# Helix packing and strand pairing on an SsgA family protein

A binder for this site had to solve two chemical problems at once: covering nonpolar side chains ringed by charged ones, and supplying backbone hydrogen bonds to the edge of a β-strand. The target was an SsgA family sporulation and cell division regulator from Streptomycetaceae, and the binder was an 89-residue miniprotein.

Target sequence: MDLITARTTMQLRTGVDTVVPVTAECSYSTADPFAVRCQFPGERDSVDWVFGRDLLARGLTAGCGDGDVHIAPADRQNVYIAVAGPNGVALLVASVSDLVDFLTRSYALVPKGTEGAHIDWDACIDRLLASPS

Starting binder: NEELSDNIMDYLKEILGDNYKEKLYAKALKAFSEELKQYDNIEDYEKRFKDLREGKAEPTEEEREELRKALEEEMKKFSENNSIVRRRR

Here is the predicted structure of the unmutated complex.
Amino acid sequence: MDLITARTTMQLRTGVDTVVPVTAECSYSTADPFAVRCQFPGERDSVDWVFGRDLLARGLTAGCGDGDVHIAPADRQNVYIAVAGPNGVALLVASVSDLVDFLTRSYALVPKGTEGAHIDWDACIDRLLASPS
Amino acid sequence: NEELSDNIMDYLKEILGDNYKEKLYAKALKAFSEELKQYDNIEDYEKRFKDLREGKAEPTEEEREELRKALEEEMKKFSENNSIVRRRR
């Protein structure tokens, strides 16, 4: 199992003129090769976002997303990540260069199209076919 | 190994909903039945699919391969289109 980590500061918009910096700890593991995790630690709880790796990569260059999550370039240096929830939209502004560097490392480790080689598909099928508990 | 399987089930549920097992079986079955239409007893095939869904029978290697293809297709869709937000307390 190989693991890539990166720490990047994002700006969480909390009001018309207010932003709060939050530190995201992003990780990619060959043990879960289709996904990227970004964790936001907090005092009471933490938020764990699991992105499809290709979704995040596409969002850095073109607007993308469906339903509750949208990712789109804001300018040359920044990307918007918007998540709709029951209390409205949470908006984060993230560094393009930090996310590009992180994703580039992930694709060097596991090239697109080779993710399946890291998955024990027989174990997944056995889990899928197990009787409901 | 079990942790990865749990993550994959979560990703399938995100794409396909609560009835993801049934939907995945239907995708694999459709591919398999179109290949076999001209040679198989359709009544036995329908009973076979029901038994697999209910866990009363083991899949063949050919059925496992079609399930694997359907699983991998759904994981590629997750990678391209989906995200999950989880709170930990």
């Amino acid at each position: 199992m190989d693991l890539i980590t990166a720490r990047t500061t994002m700006q969480l918009r909390t009001g018309v003129d207010t932003v709060v910096p939050v530190t995201a700890e992003c990780s990619y593991s060959t043990a879960d090769p289709f996904a990227v995790r970004c964790q936001f630690p907090g005092e009471r709880d933490s938020v764990d976002w699991v992105f499809g790796r290709d979704l995040l990569a596409r969002g850095l260059t073109a607007g993308c997303g469906d339903g509750d999550v949208h990712i789109a370039p804001a300018d040359r240096q920044n990307v918007y990540i918007a998540v709709a929830g029951p209390n409205g939209v949470a908006l984060l502004v993230a560094s393009v260069s930090d996310l590009v560097d992180f994703l580039t490392r992930s694709y060097a480790l596991v090239p697109k199209g080779t993710e399946g080689a890291h998955i024990d598909w027989d174990a997944c099928i056995d889990r899928l076919l197990a009787s409901p508990s | 190994n079990e942790e990865l399987s749990d993550n994959i089930m979560d990703y399938l549920k995100e794409i396909l909903g609560d009835n993801y097992k049934e939907k995945l079986y239907a995708k694999a079955l459709k591919a398999f039945s179109e290949e076999l239409k001209q040679y198989d007893n359709i009544e036995d095939y329908e009973k076979r699919f029901k038994d697999l869904r209910e866990g009363k029978a083991e899949p063949t290697e050919e059925e496992r391969e079609e399930l694997r293809k359907a699983l991998e297709e759904e994981m590629k869709k997750f990678s391209e289109n989906n995200s999950i937000v989880r709170r930990r307390r």

All structures and binding outcomes here were predicted by computer, and none was measured.

At the start, the binder's first, second and fourth helices lay against the target's C-terminal helical region, while its tail paired with the target strand around Val50. Each mutant was made from the best design so far, the incumbent, and compared with it. Substitutions always refer to the binder.

## The helical contacts and their surroundings

Leu24→His, Tyr25→Trp and Gly55→Ala together were predicted to weaken binding greatly. No reliable complex emerged, so the new contacts could not be read. Of the original residues, only Leu24 had a steady partner, target Leu128. A polar imidazole may have suited that greasy neighbour poorly, although the other substitutions could have disturbed the binder's fold.

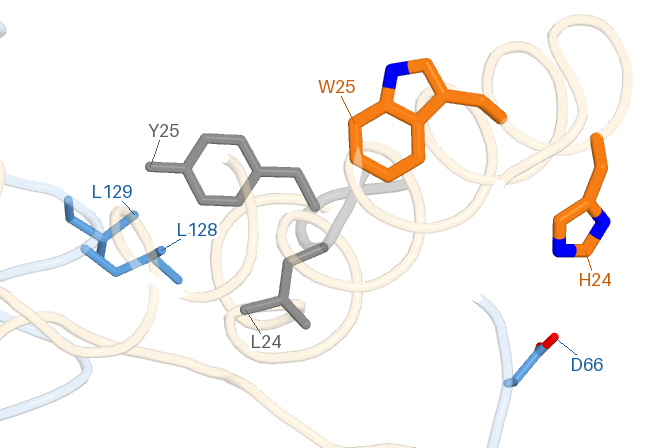
Leu24→His and Tyr25→Trp, laid onto the earlier pose near target Leu128 and Leu129, with old side chains gray, new ones orange and target residues blue. Here and below, any dashes link polar atoms that lie close in one sampled model; the description keeps to bonds found in a majority of the models.

When Ser5→Pro, Asp10→Glu and Asn82→His were introduced, predicted binding improved. Pro5 kept serine's contact with target Arg127 and added Ala123. Proline is often tolerated near the start of a helix, and its ring may have supplied useful nonpolar surface. Glu10 made no lasting contact, and His82 retained the backbone hydrogen bond to target Gly52. All three passed into the new incumbent.

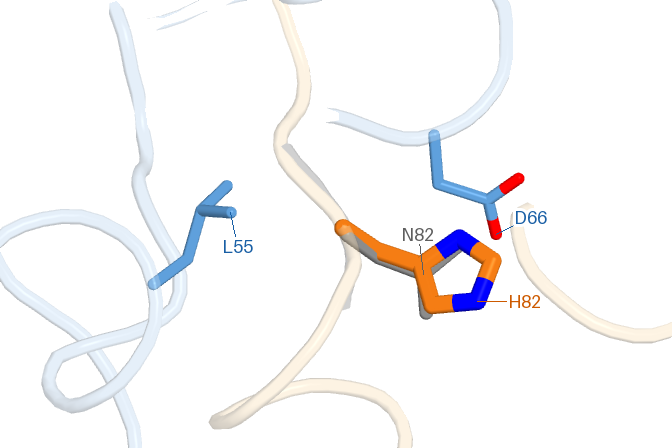
Asn82→His near target Leu55 and Asp66.

The mutant combining Leu4→Val, Ile8→Val and Leu71→Arg had sharply reduced predicted affinity and no trustworthy bound structure. Leu4 had lain against target Ala31, Asp32 and Ile119, Ile8 against Cys124, and Leu71 against Trp121, Cys124 and Ile125. Shortening two side chains while putting a charge into a nonpolar cluster plausibly undermined this packing.

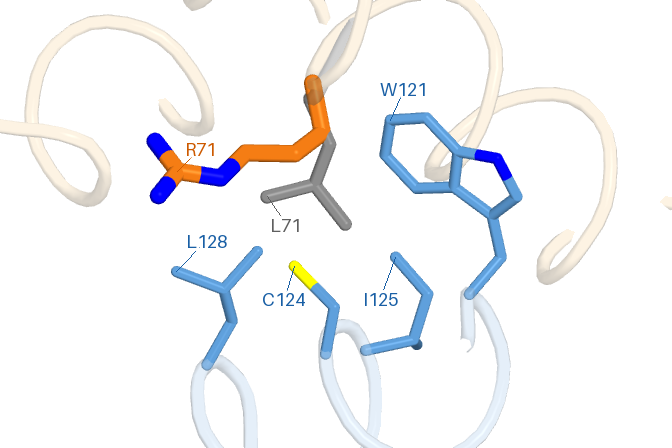
Leu71→Arg among target Trp121, Cys124, Ile125 and Leu128.

With Leu4→Ile, Tyr11→His and Arg86→Lys in place, the target was predicted to be engaged about as well as by the incumbent. Ile4 still met target Ala31 and Ile119. His11 preserved tyrosine's hydrogen bond to target Asp32 but no longer reached Ala35 or Val50, and Lys86 left a positive charge near target Arg37. The central interactions survived, but the mutant was not retained.

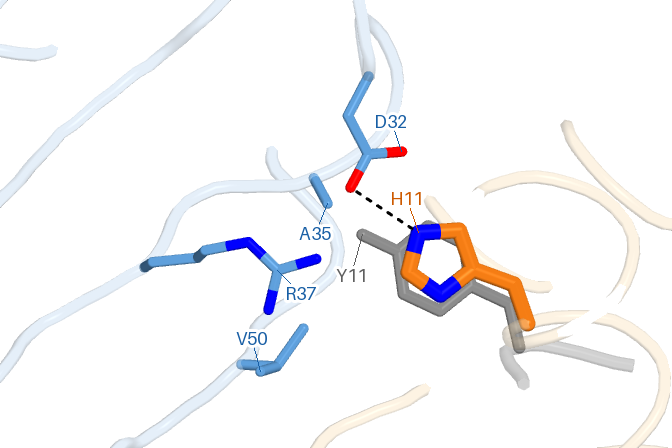
Tyr11→His with target Asp32, Ala35, Arg37 and Val50.

For Ile8→Tyr, Glu72→Asn and Phe78→Val, computed affinity fell far below the incumbent's. Tyr8 reached target Ile119 as well as Cys124, but binder Leu4 lost Ile119, hinting at crowding. Asn72 stayed against target Trp121. Phe78 had covered target Val50 and Gly52, whereas valine only grazed Gly52. Because glycine has no side chain, a flat ring can lie close over it, a fit that valine probably could not reproduce.

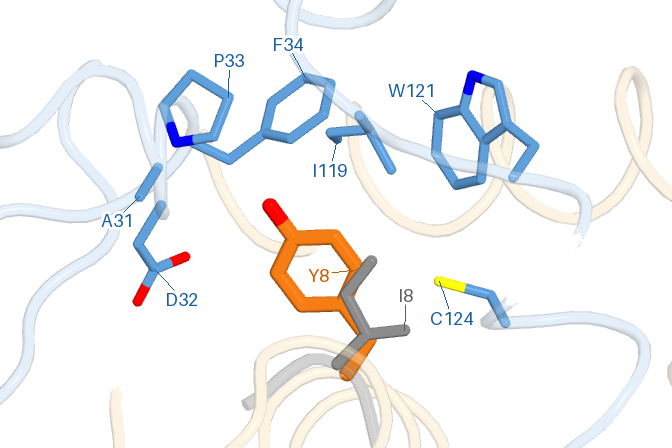
Ile8→Tyr near target Phe34, Ile119, Trp121 and Cys124.

Leu24→Phe, Leu71→Glu and Val85→Leu yielded a binder predicted to grip much less firmly, with no dependable pose. The substitutions enlarged the side chains facing target Leu128 and Trp49, and again put a charge where Leu71 had met target Trp121. Both signs of charge had now accompanied a large loss, suggesting that position 71 needed a nonpolar group.

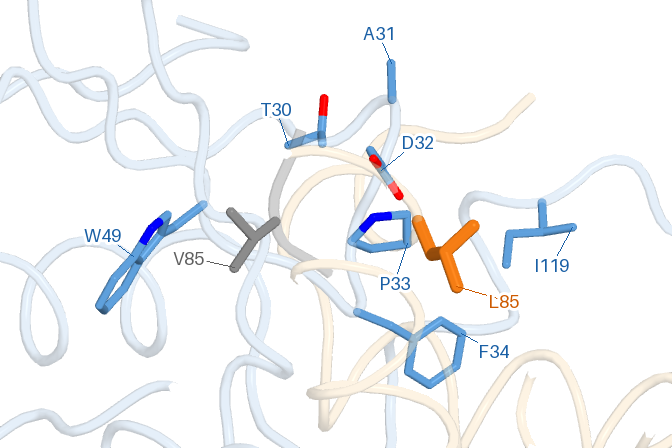
Val85→Leu, laid onto the earlier pose, with target residues including Phe34, Trp49 and Ile119.

## The strand edge and the helices beside it

Arg53→Glu, Arg68→Met and Ile84→Gln weakened predicted binding. Glu53 only brushed the target's C-terminal end, while Met68 kept target Trp121 and added Ile125. Gln84 maintained the backbone pairing with target Val50, although neighbouring Val85 lost touch with target Val83. Glutamine favors strands less than isoleucine does, but the contacts offered no clear explanation.

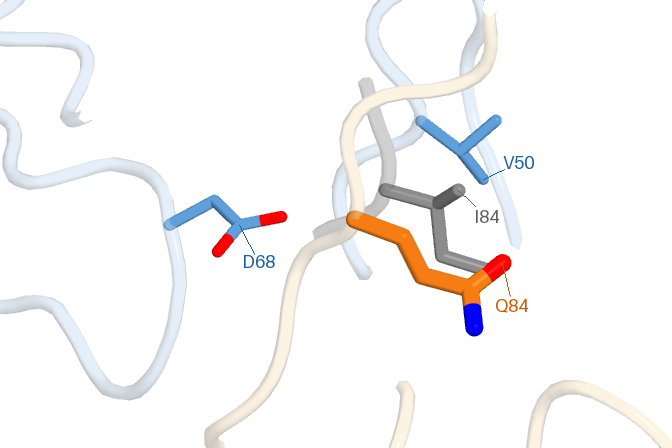
Ile84→Gln beside target Val50 and Asp68.

When Phe78→Gln, Ser83→Leu and Arg86→Trp entered the incumbent, modelled binding was severely weakened. Gln78 lost the ring's contacts with target Val50 and Gly52. Leu83 met target Phe51 and Val69, as serine had. Trp86 removed the like-charge pairing with target Arg37 but also lost the backbone hydrogen bond to Asp48. Both a nonpolar cover and part of the strand pairing had thus disappeared.

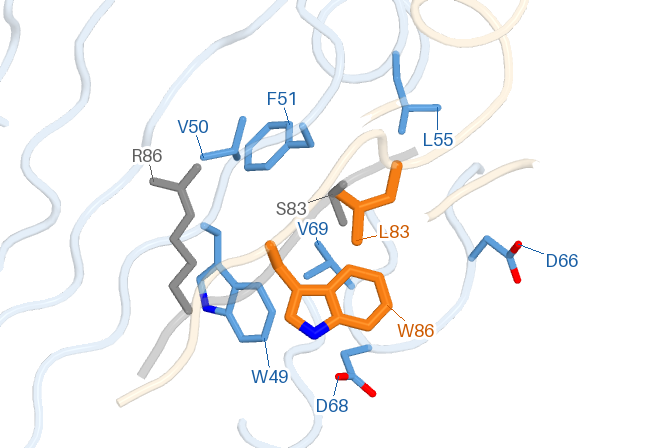
Ser83→Leu and Arg86→Trp with target Trp49, Val50, Phe51 and Val69.

The Leu71→Tyr, Ser79→Trp and Arg86→Leu mutant was strongly affinity-reducing in the prediction. Ser79 had touched target Phe34 and hydrogen-bonded to Asp54 and Leu55, largely through backbone groups. Trp79 spread across target Phe34, Ala35 and Val50 to Gly52, but those bonds vanished and the binder shifted. Tyr71 lost target Ile125, while Leu86 kept its strand pairing. The added nonpolar contact apparently could not replace a close polar fit.

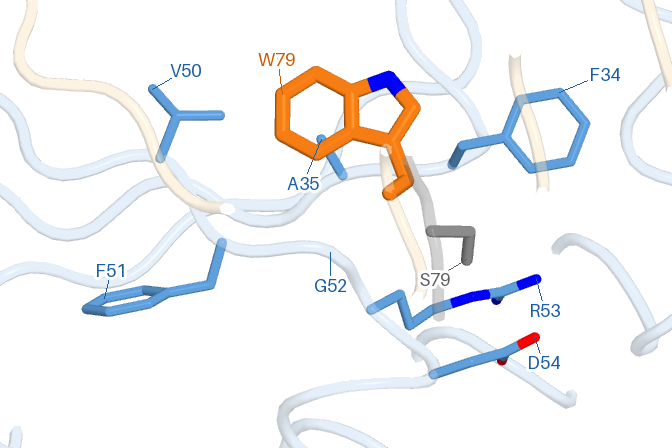
Ser79→Trp near target Phe34, Phe51, Gly52 and Asp54.

With Leu4→His, Ile8→Thr and Glu72→Asp, the target was predicted to be engaged less well than by the incumbent. His4 gave up target Asp32 and Ile119 and scarcely reached Ala31. Thr8 and Asp72 kept their respective partners, target Cys124 and Trp121. Binder Pro5 and Met9 also lost contacts, suggesting that a more polar first helix sat less snugly.

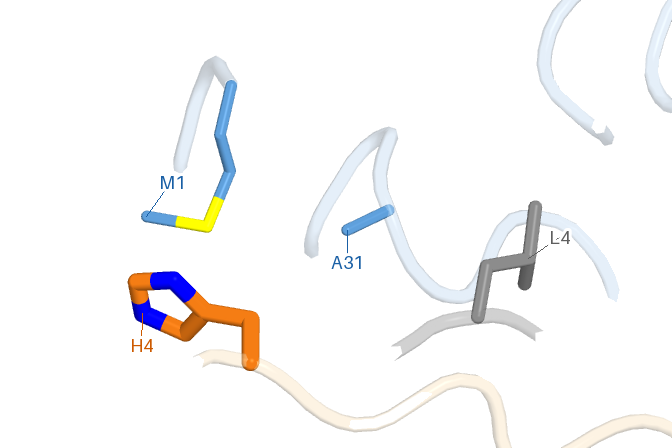
Leu4→His near target Met1 and Ala31, with the old binder laid onto the new pose.

For Phe78→Trp, Ser79→Tyr and Glu80→Asp, predicted affinity dropped steeply. Trp78 found no stable partner despite being aromatic. Tyr79 lay against target Phe34, Ala35 and Gly52, but forfeited the hydrogen bonds to Asp54 and Leu55. Asp80 formed a salt bridge with target Arg58, which evidently did not offset the losses beside it.

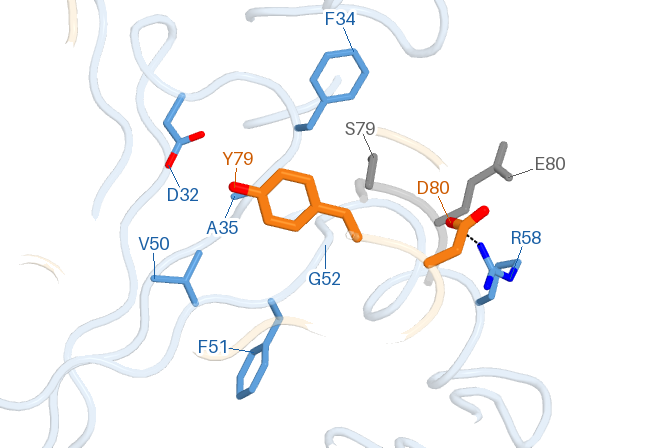
Ser79→Tyr and Glu80→Asp with target Phe34, Ala35, Gly52 and Arg58.

Arg68→Tyr, Leu71→Ile and Ser79→Leu gave a binder expected to hold the target far less firmly. Tyr68 added target Ile125, but Ile71 lost both that residue and Cys124, so even an isomer of leucine did not reproduce its packing. Leu79 met target Phe34, Phe51 and Gly52 without serine's hydrogen bonds. Aliphatic and aromatic replacements had erased the same bonds, implying little room at position 79.

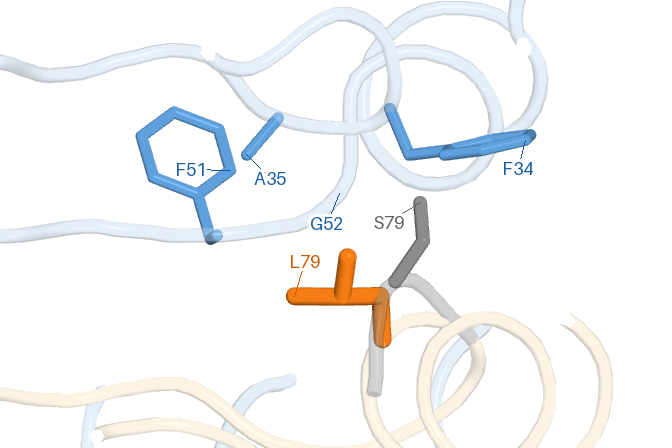
Ser79→Leu near target Phe34, Ala35, Phe51 and Gly52, with the old binder laid onto the new pose.

## The N-terminal helix and the paired tail

Met9→Phe, Lys21→Leu and Arg86→Lys weakened binding in the model. Each kept its partners: target Arg127 and Leu128 for Phe9, Leu128 for Leu21, and Asp48 and the nearby Arg37 for Lys86. Binder Leu4, however, lost its hold on target Ala31, Asp32 and Ile119. The larger ring at position 9 may have displaced the helix, though this remained an inference.

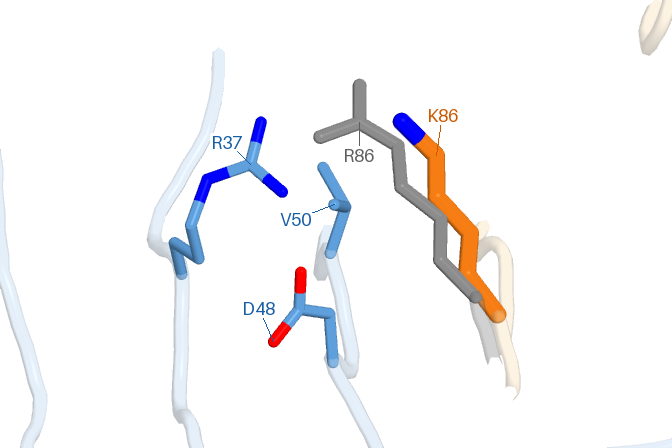
Arg86→Lys near target Arg37, Asp48 and Val50.

When Leu4→Ile, Tyr11→His and Ile84→Tyr were introduced, predicted binding improved. Ile4 again met target Ala31 and Ile119, and His11 hydrogen-bonded to Asp32. Tyr84 kept the backbone bond to target Val50 and added side-chain packing against it, covering a residue that His11 no longer reached. The first two substitutions had been neutral alongside Arg86→Lys, which pointed toward Tyr84 without isolating it. This mutant became the incumbent.

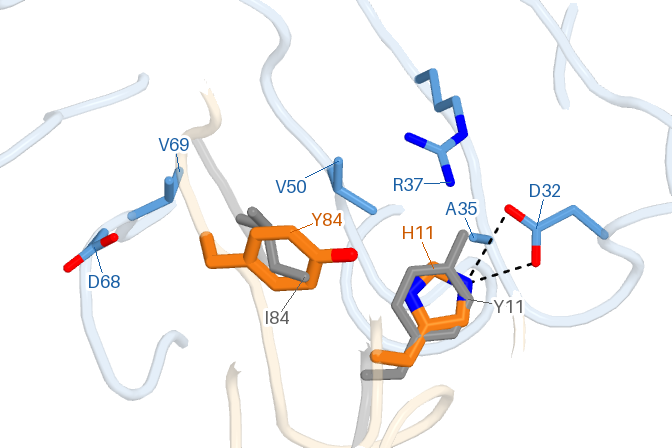
Tyr11→His and Ile84→Tyr with target Asp32, Ala35, Val50 and Asp68.

The Asn1→Asp, Ser83→Gly and Arg86→Lys mutant was essentially affinity-neutral in the prediction. Position 1 remained out of contact. Ser83 had rested against target Phe51 and Val69 and hydrogen-bonded to the latter's backbone, whereas glycine only skimmed them. Lys86 now avoided target Arg37, and new backbone bonds appeared elsewhere. Gains and losses may have cancelled, and the incumbent stayed.

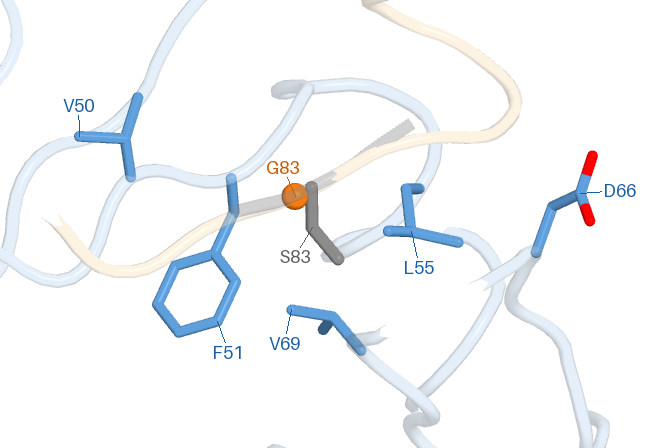
Ser83→Gly near target Phe51, Leu55 and Val69.

With Ile4→His, Glu10→Asn and Phe49→Met, the target was predicted to be bound less well. His4 kept target Ile119 and gained a hydrogen bond to the Asp120 backbone, but left Ala31. Asn10 lost the salt bridge that Glu10 had by then formed with target Arg37, and Met49 lost phenylalanine's contact with target Leu129. The new hydrogen bond seemed insufficient compensation.

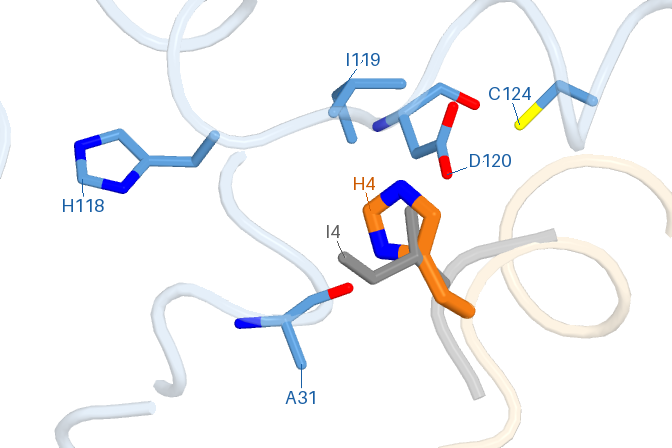
Ile4→His with target Ala31, Ile119 and Asp120.

For Tyr25→Phe, Ala57→Ile and Arg86→Lys, computed affinity rose above the incumbent's. Residue 25 switched from target Leu129 to Leu128, while binder Tyr20 and Lys21 gained hydrogen bonds to the target's C-terminal end. Ile57 stayed clear of the target. Lys86 kept its backbone bond to target Asp48 without approaching Arg37. Reduced repulsion may have helped, but lysine had also appeared in neutral and weaker mutants. All three substitutions were carried forward.

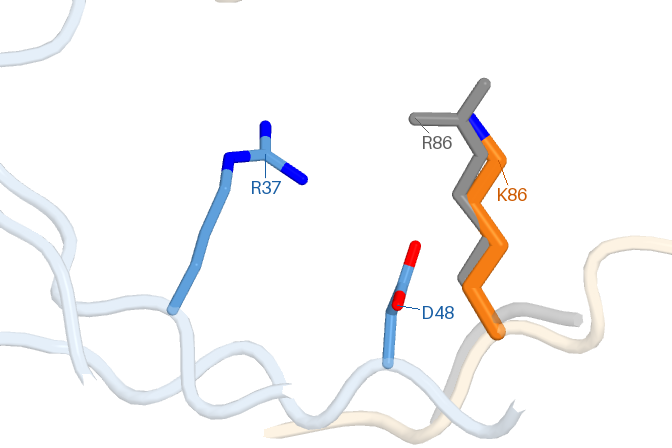
Arg86→Lys beside target Arg37 and Asp48.

Glu2→Leu, Phe78→Tyr and Lys86→Arg produced a binder with a much looser predicted grip. Leu2 lost a salt bridge to target Arg127. Tyr78 kept target Phe34, Ala35 and Gly52 but lost Phe51, suggesting that even an added hydroxyl disturbed the fit. Arg86 gained a salt bridge to target Asp48 while restoring the like-charge approach to Arg37. No single substitution could be blamed.

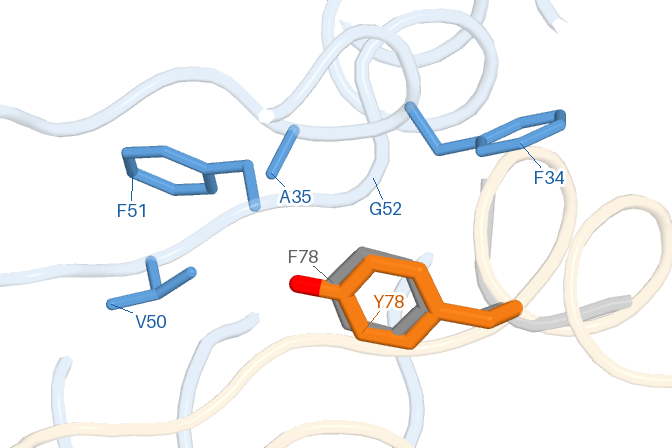
Phe78→Tyr with target Phe34, Ala35, Phe51 and Gly52.

## The interface as a whole

The best design was the incumbent formed by Tyr25→Phe, Ala57→Ile and Arg86→Lys. It also carried Leu4→Ile, Ser5→Pro, Asp10→Glu, Tyr11→His, Asn82→His and Ile84→Tyr. It was predicted to bind far better than the starting design, with a confidently modelled interface.

Final binder: NEEIPDNIMEHLKEILGDNYKEKLFAKALKAFSEELKQYDNIEDYEKRFKDLREGKIEPTEEEREELRKALEEEMKKFSENHSYVKRRR

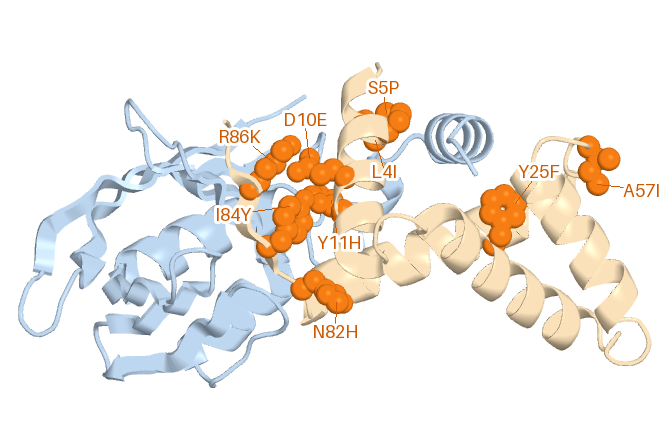
The final complex, with the target pale blue, the binder pale orange and side chains that differ from the start as orange spheres.

Although substitutions were always tested in groups, the predictions favored a consistent pattern of closely fitted side chains on the binder's helices. These were leucine or isoleucine at position 4 and isoleucine at 8 near target Ile119 and Cys124, leucine at 24 against Leu128, and leucine at 71 against Trp121. Position 78 called for phenylalanine over target Gly52, and position 79 for a small serine that allowed hydrogen bonding to Asp54 and Leu55.

The favored tail kept its backbone paired with target Gly52, Val50, Asp48 and Ser46, with tyrosine at position 84 covering Val50. At the rim, acidic residues at binder positions 2, 6 and 10 complemented target Arg127 and Arg37, while binder Arg64 faced target Asp122 and Asp126. Either tyrosine or histidine at position 11 supplied the hydrogen bond to target Asp32.

The predictions disfavored mutants with histidine at position 4, charge or altered shape at 71, any tested replacement of Phe78, or bulk at 79. Extra nonpolar contact generally brought no predicted benefit when it came at the cost of backbone hydrogen bonds.